Substitutions in a nanobody designed against a Desulfobaculum response regulator receiver domain

Target, a response regulator receiver domain-containing protein from Desulfobaculum (possibly a single domain of it): MSQEFPVVLIVDDEPLIRETLADFMEDSGYEVLTAESGEDGLEILKRGHVDYATVDMRLPGMDGNAFIIQALKINPQLRLCIFTGSTDYVLPAELSELGLGDDHVLTKPLMSLDVLLERFEKLYGAQA

Starting nanobody (VHH): QVQLVESGGRLVQTGGSLRLSCAASGDTFSIYALGWFRQAPGKEREFVAAIGVIRGRTYYADSVAGRFTISRDNAKNTVALQMNSLKPEDTAIYYCAAVAEDSRGLLLEYWGQGTQVTVSS

Both chains are numbered sequentially, without an antibody numbering scheme. The site comprised a target helix spanning P15 to D27 and a neighboring stretch from P109 to L113. The nanobody's CDR2 lay against the acidic target residues E19, D23, E26 and D27, while CDR3 covered L16, I17 and the second stretch. CDR1 reached target T20 and L113, and framework residues F37 and F47 met the beginning of the helix. All structures and binding changes described here were predicted by computer, and none was measured in the laboratory.

The first mutant was L34->E/L108->G/E109->K. In the nanobody, L34 of CDR1 had grazed target L16, while L108 and E109 of CDR3 had rested on target P109 and I17, respectively. Predicted binding was essentially unchanged, and the starting design was retained. K109 formed a salt bridge with target E14 and G56 gained a backbone hydrogen bond to target D23, but G108 had no stable contact and F37 left target P15. These changes may have offset one another.

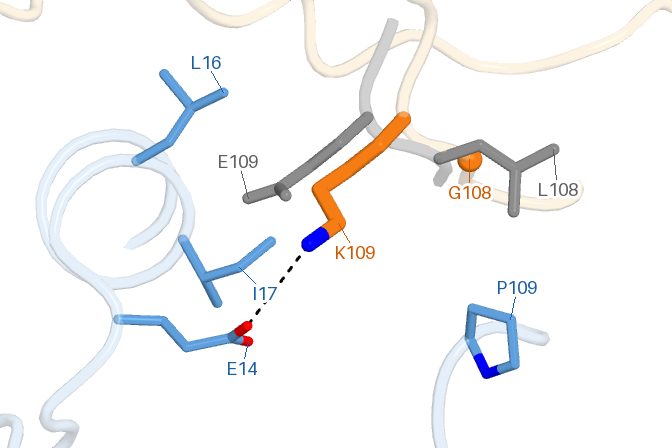
E109->K and L108->G near target E14, L16, I17 and P109, with old side chains in gray, new ones in orange and target residues in blue. Dashes in these pictures mark polar contacts in a single prediction; the discussion ignores those that don't recur across predictions.

R55->N replaced a CDR2 arginine that had formed a salt bridge with target E26, packed on E26 and D27, and hydrogen-bonded to D23 through its backbone. The mutant ranked level with the start and was not kept. N55 lost E26 but retained the backbone bond and the D27 contact, and added a hydrogen bond to the main chain of target D23. The salt bridge therefore appeared replaceable.

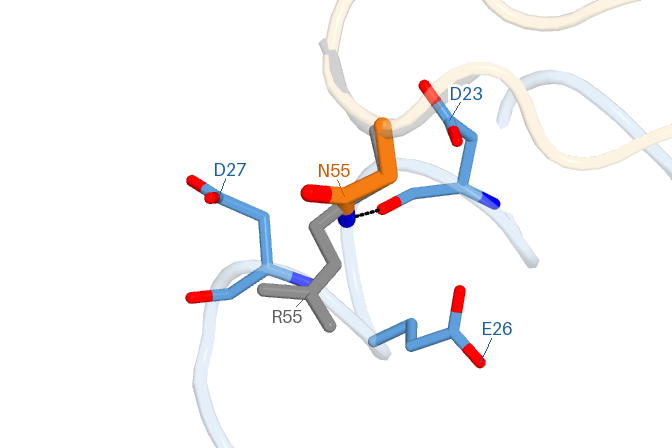
R55->N beside target D23, E26 and D27.

L108->S exchanged the CDR3 leucine lying on target P109 for a small polar residue. The ranking hardly moved, and leucine stayed. S108 made no lasting contact with the target, which suggested that the leucine's packing contributed little.

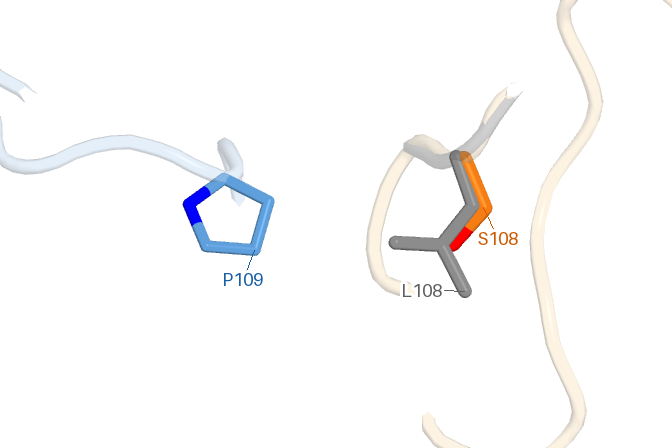
L108->S beside target P109.

R104->V/L108->F altered two CDR3 residues, an arginine that had brushed target M111 and the leucine on target P109. The result was a large predicted loss, and the pair was discarded. The mutant could not be placed reliably on the target, so its contacts offered no explanation. Phenylalanine may have been too bulky, or R104 may have supported the loop, but neither substitution was tested alone.

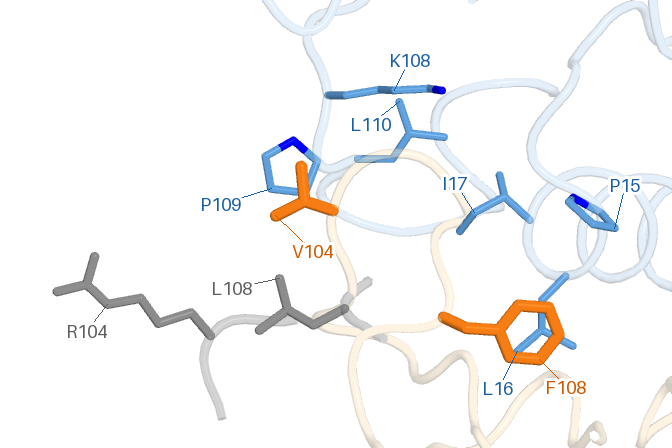
R104->V/L108->F laid onto the earlier design's pose, with target P15, L16, I17, K108, P109 and L110.

In A98->Y/V99->A, also in CDR3, the original alanine had lain at the edge of target L16 and the valine had packed against L16, I17 and T20. This mutant ranked worse and was dropped. A99 reached only L16, and Y98 made little contact despite its size. Nanobody L107 and E109 picked up target I17 and L16, respectively, while R57 lost its backbone bond to target D23. Thinner packing at position 99 was a plausible cause, although the tyrosine could also have disturbed the loop.

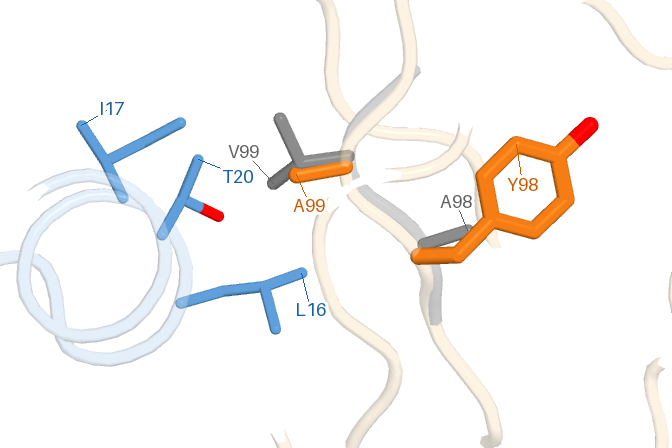
A98->Y/V99->A against target L16, I17 and T20.

Y32->E/G56->P changed a CDR1 tyrosine that had covered target T20 and L113, and a CDR2 glycine lying close to target D23. It ranked far worse than the start, which remained the best design so far. No dependable binding pose emerged. Glutamate would put a negative charge near an acidic helix in place of aromatic packing, and proline would restrict the CDR2 backbone and remove an amide hydrogen. Either could have accounted for the loss.

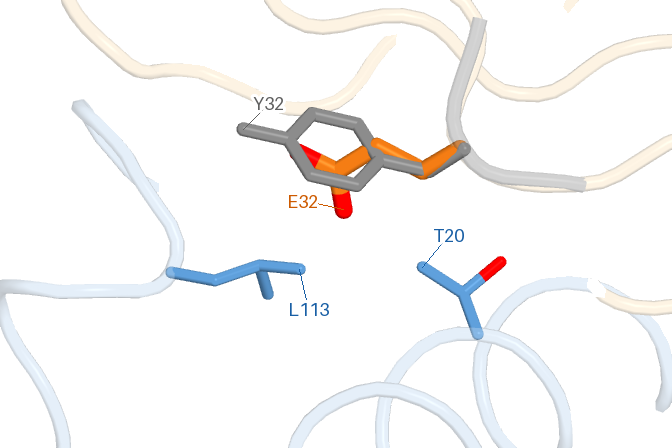
Y32->E laid onto the earlier design's pose, with target T20 and L113.

G105->S added a side chain to a CDR3 glycine that had only skimmed target L110, M111 and S112. There was neither a predicted gain nor a loss, and the substitution was not adopted. S105 formed a main-chain hydrogen bond with the backbone of target S112. Its benefit may have been small, or balanced by the removal of glycine's flexibility.

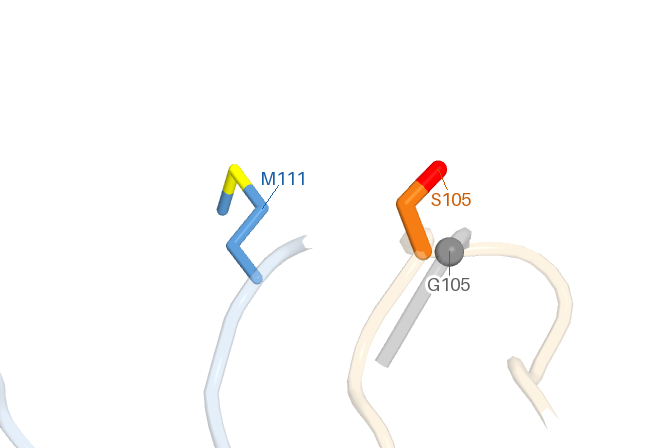
G105->S near target M111.

L108->A shortened the nanobody leucine that contacted target P109. The mutant ranked about the same as the start and was set aside. A108 had no persistent contact, and the salt bridge from R55 to target E26 also disappeared. Together with the serine mutant, this indicated that position 108 tolerated small side chains.

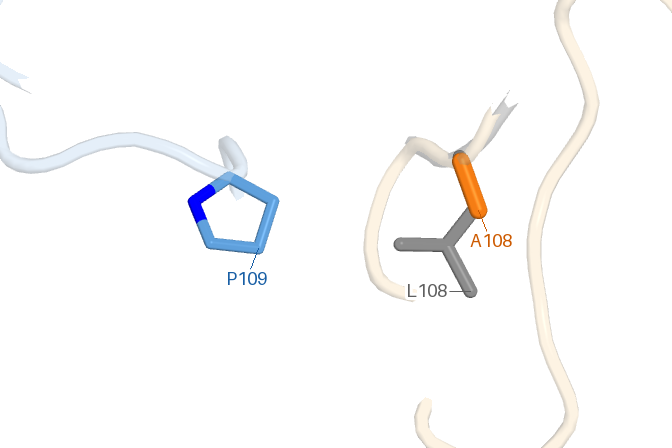
L108->A beside target P109.

V53->I slightly enlarged a CDR2 residue that had made marginal contact with target D23. The prediction was again neutral, so valine was retained. I53 remained just as peripheral, and its extra methylene apparently found nothing to pack against.

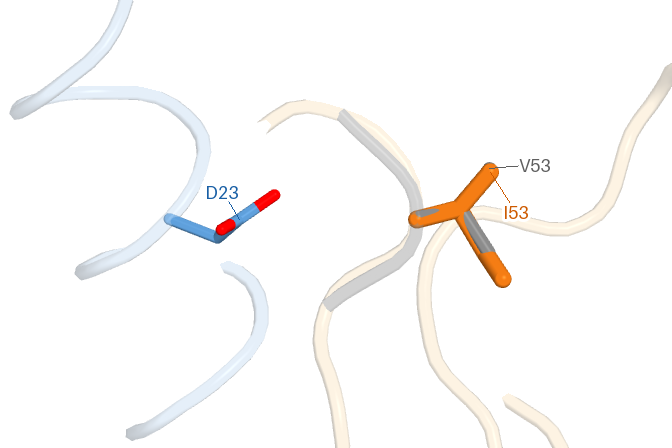
V53->I near target D23.

A97->L/L106->S involved a CDR3 alanine on the fringe of target L16 and a CDR3 leucine seated on target P109 and M111. A large predicted loss followed, and neither substitution was carried forward. L97 now packed on L16, but nanobody F37 no longer did, and R57 lost its backbone bond to target D23. S106 only grazed target L110 and M111. The loss could have reflected missing nonpolar cover at position 106, crowding by L97, or both.

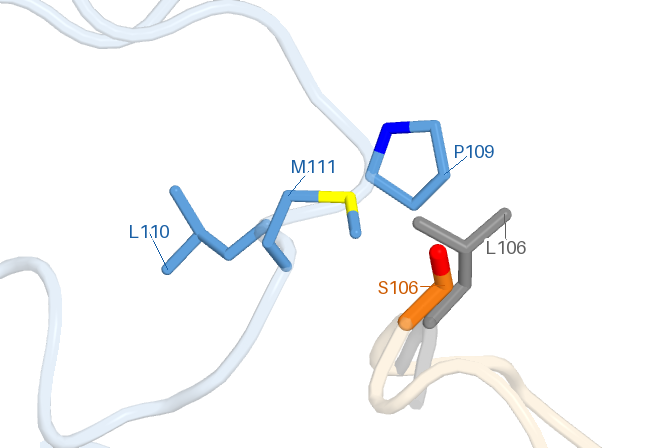
L106->S beside target P109, L110 and M111.

R55->V replaced the CDR2 arginine that had paired with target E26 and also contacted D23 and D27. The mutant ranked better and became the best design so far. V55 gave up the salt bridge but kept its backbone bond to D23 and packed against D23, E26 and D27. Nearby, G56 gained a backbone bond to D23 and R57 packed on E26. The compact, branched side chain may have seated the loop more closely on the helix, an effect that asparagine had not reproduced.

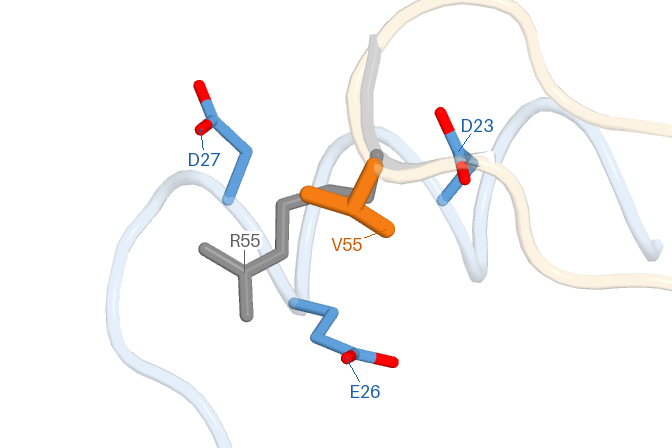
R55->V against target D23, E26 and D27.

A33->T/V55->R was built on that design. A33 in CDR1 had packed on target T20, and V55 on target D23, E26 and D27. The ranking showed no clear change, and the V55 design was kept. T33 added a hydrogen bond to T20, whereas the restored arginine did not recover its salt bridge. The G56 bond to D23, the R57 packing on E26 and the E109 packing on target I17 were all lost. Since arginine had previously ranked below valine, T33 may have compensated for it.

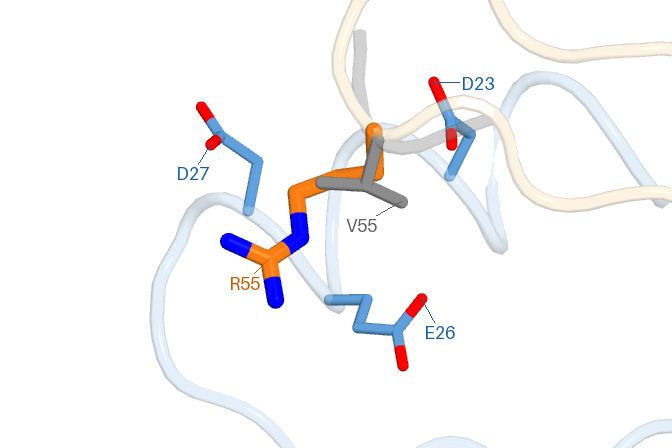
V55->R beside target D23, E26 and D27.

G52->Q/Y59->N/L108->R combined two CDR2 substitutions with one in CDR3. G52 had been close to target D23, Y59 had packed on target E19 and hydrogen-bonded to E36, and L108 had lain on target P109. This mutant ranked far below the best design so far and was rejected. Its position on the target was too uncertain to assign contacts. Glutamine may have crowded the loop near D23, or asparagine may have fallen short of the tyrosine's partners, and a role for R108 could not be excluded.

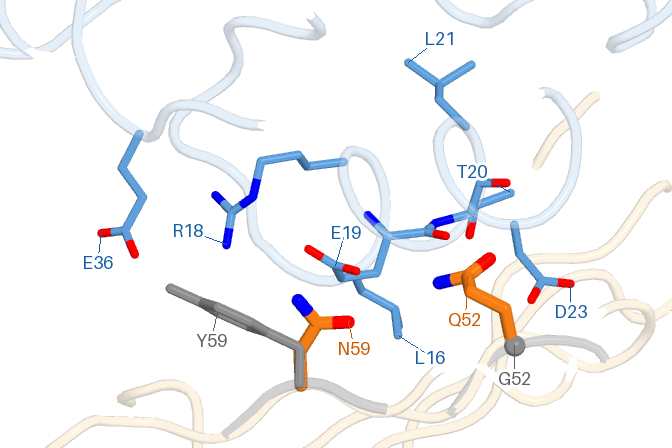
Y59->N and G52->Q laid onto the earlier design's pose, with target L16, R18, E19, T20, L21, D23 and E36.

In L34->Q/I54->N, the CDR1 leucine had been at the margin of target L16, and the CDR2 isoleucine had packed on target F24 and D27 while its backbone bonded to D23. The pair gave a predicted gain, and both substitutions were carried forward. N54 kept the D23 bond and the D27 contact but left F24, and Q34 remained peripheral. F37 also lost target P15, and V99 lost target I17. A polar amide may have suited the surroundings of D27, but the contacts did not explain the gain or show which substitution produced it.

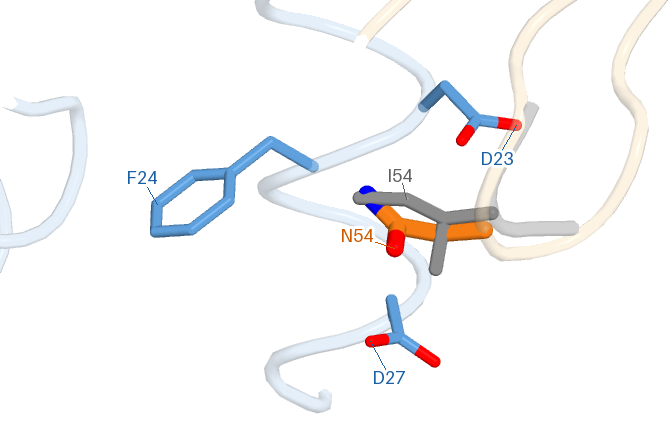
I54->N beside target D23, F24 and D27.

A33->G/E101->N/L106->P followed on that background. A33 had rested on target T20, E101 in CDR3 had brushed target M111 and S112, and L106 had packed on target P109 and M111. The mutant ranked better and replaced the best design so far. P106 preserved both packing contacts, while G33 and N101 touched the target only lightly. Nanobody Y32 lost target T20, and R57 lost a contact with target V32. Proline may have stiffened CDR3 while keeping the nonpolar cover that serine had lacked, and removing a negative charge may have helped against an acidic target. The individual contributions were not resolved.

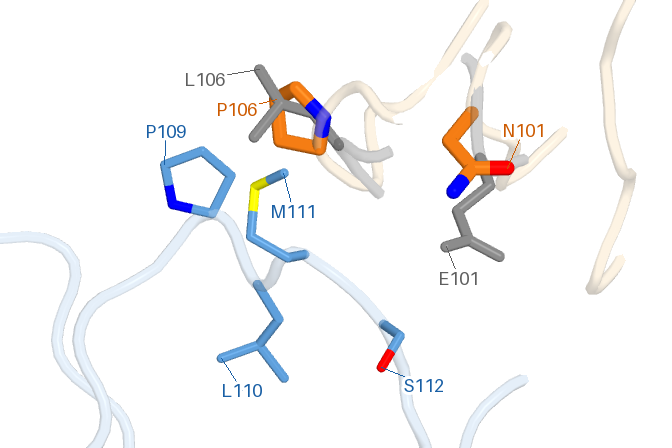
L106->P and E101->N near target P109, L110, M111 and S112.

The best design overall carried A33->G/L34->Q/I54->N/R55->V/E101->N/L106->P. It ranked far better than the start, and its interface was predicted with confidence.

Final nanobody: QVQLVESGGRLVQTGGSLRLSCAASGDTFSIYGQGWFRQAPGKEREFVAAIGVNVGRTYYADSVAGRFTISRDNAKNTVALQMNSLKPEDTAIYYCAAVANDSRGPLLEYWGQGTQVTVSS

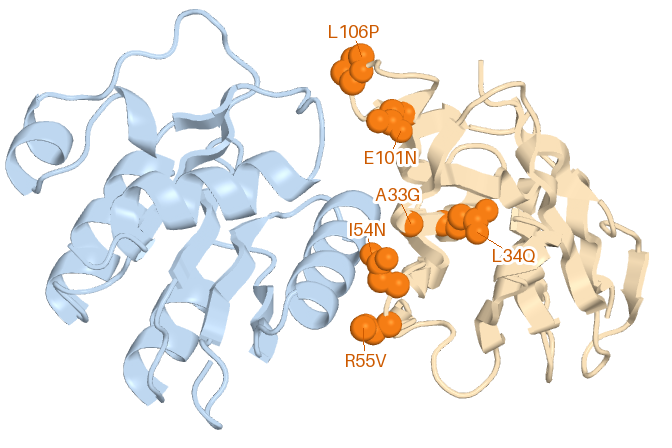
The final complex, with the target in pale blue, the nanobody in pale orange and the side chains that differ from the start as orange spheres.

Overall, the predictions favored a CDR2 loop whose backbone, from V53 to R57, hydrogen-bonded to target D23. R57 supplied the salt bridges to target E19 and E26, and Y59 packed on E19. At position 55, compact valine was preferred to a second arginine, and position 54 accepted a polar side chain. The rest of the interface was largely nonpolar. Nanobody V99 covered target L16, I17 and T20, framework F37 and F47 met L16 and P15, and Y32 lay on L113. Proline or leucine at position 106 covered target P109 and M111, beside the backbone bond from L107 to target L110. Position 108 tolerated small residues, and an added salt bridge or hydrogen bond did not by itself ensure a predicted gain.

The predictions disfavored mutants that trimmed the nonpolar side chains at 99 or 106 while enlarging 98 or 97. They also disfavored those that replaced G52 or G56 together with Y59 or Y32, and the pairing of V104 with F108. These losses all arose from combined substitutions, so they identify combinations to avoid and leave each residue's share uncertain.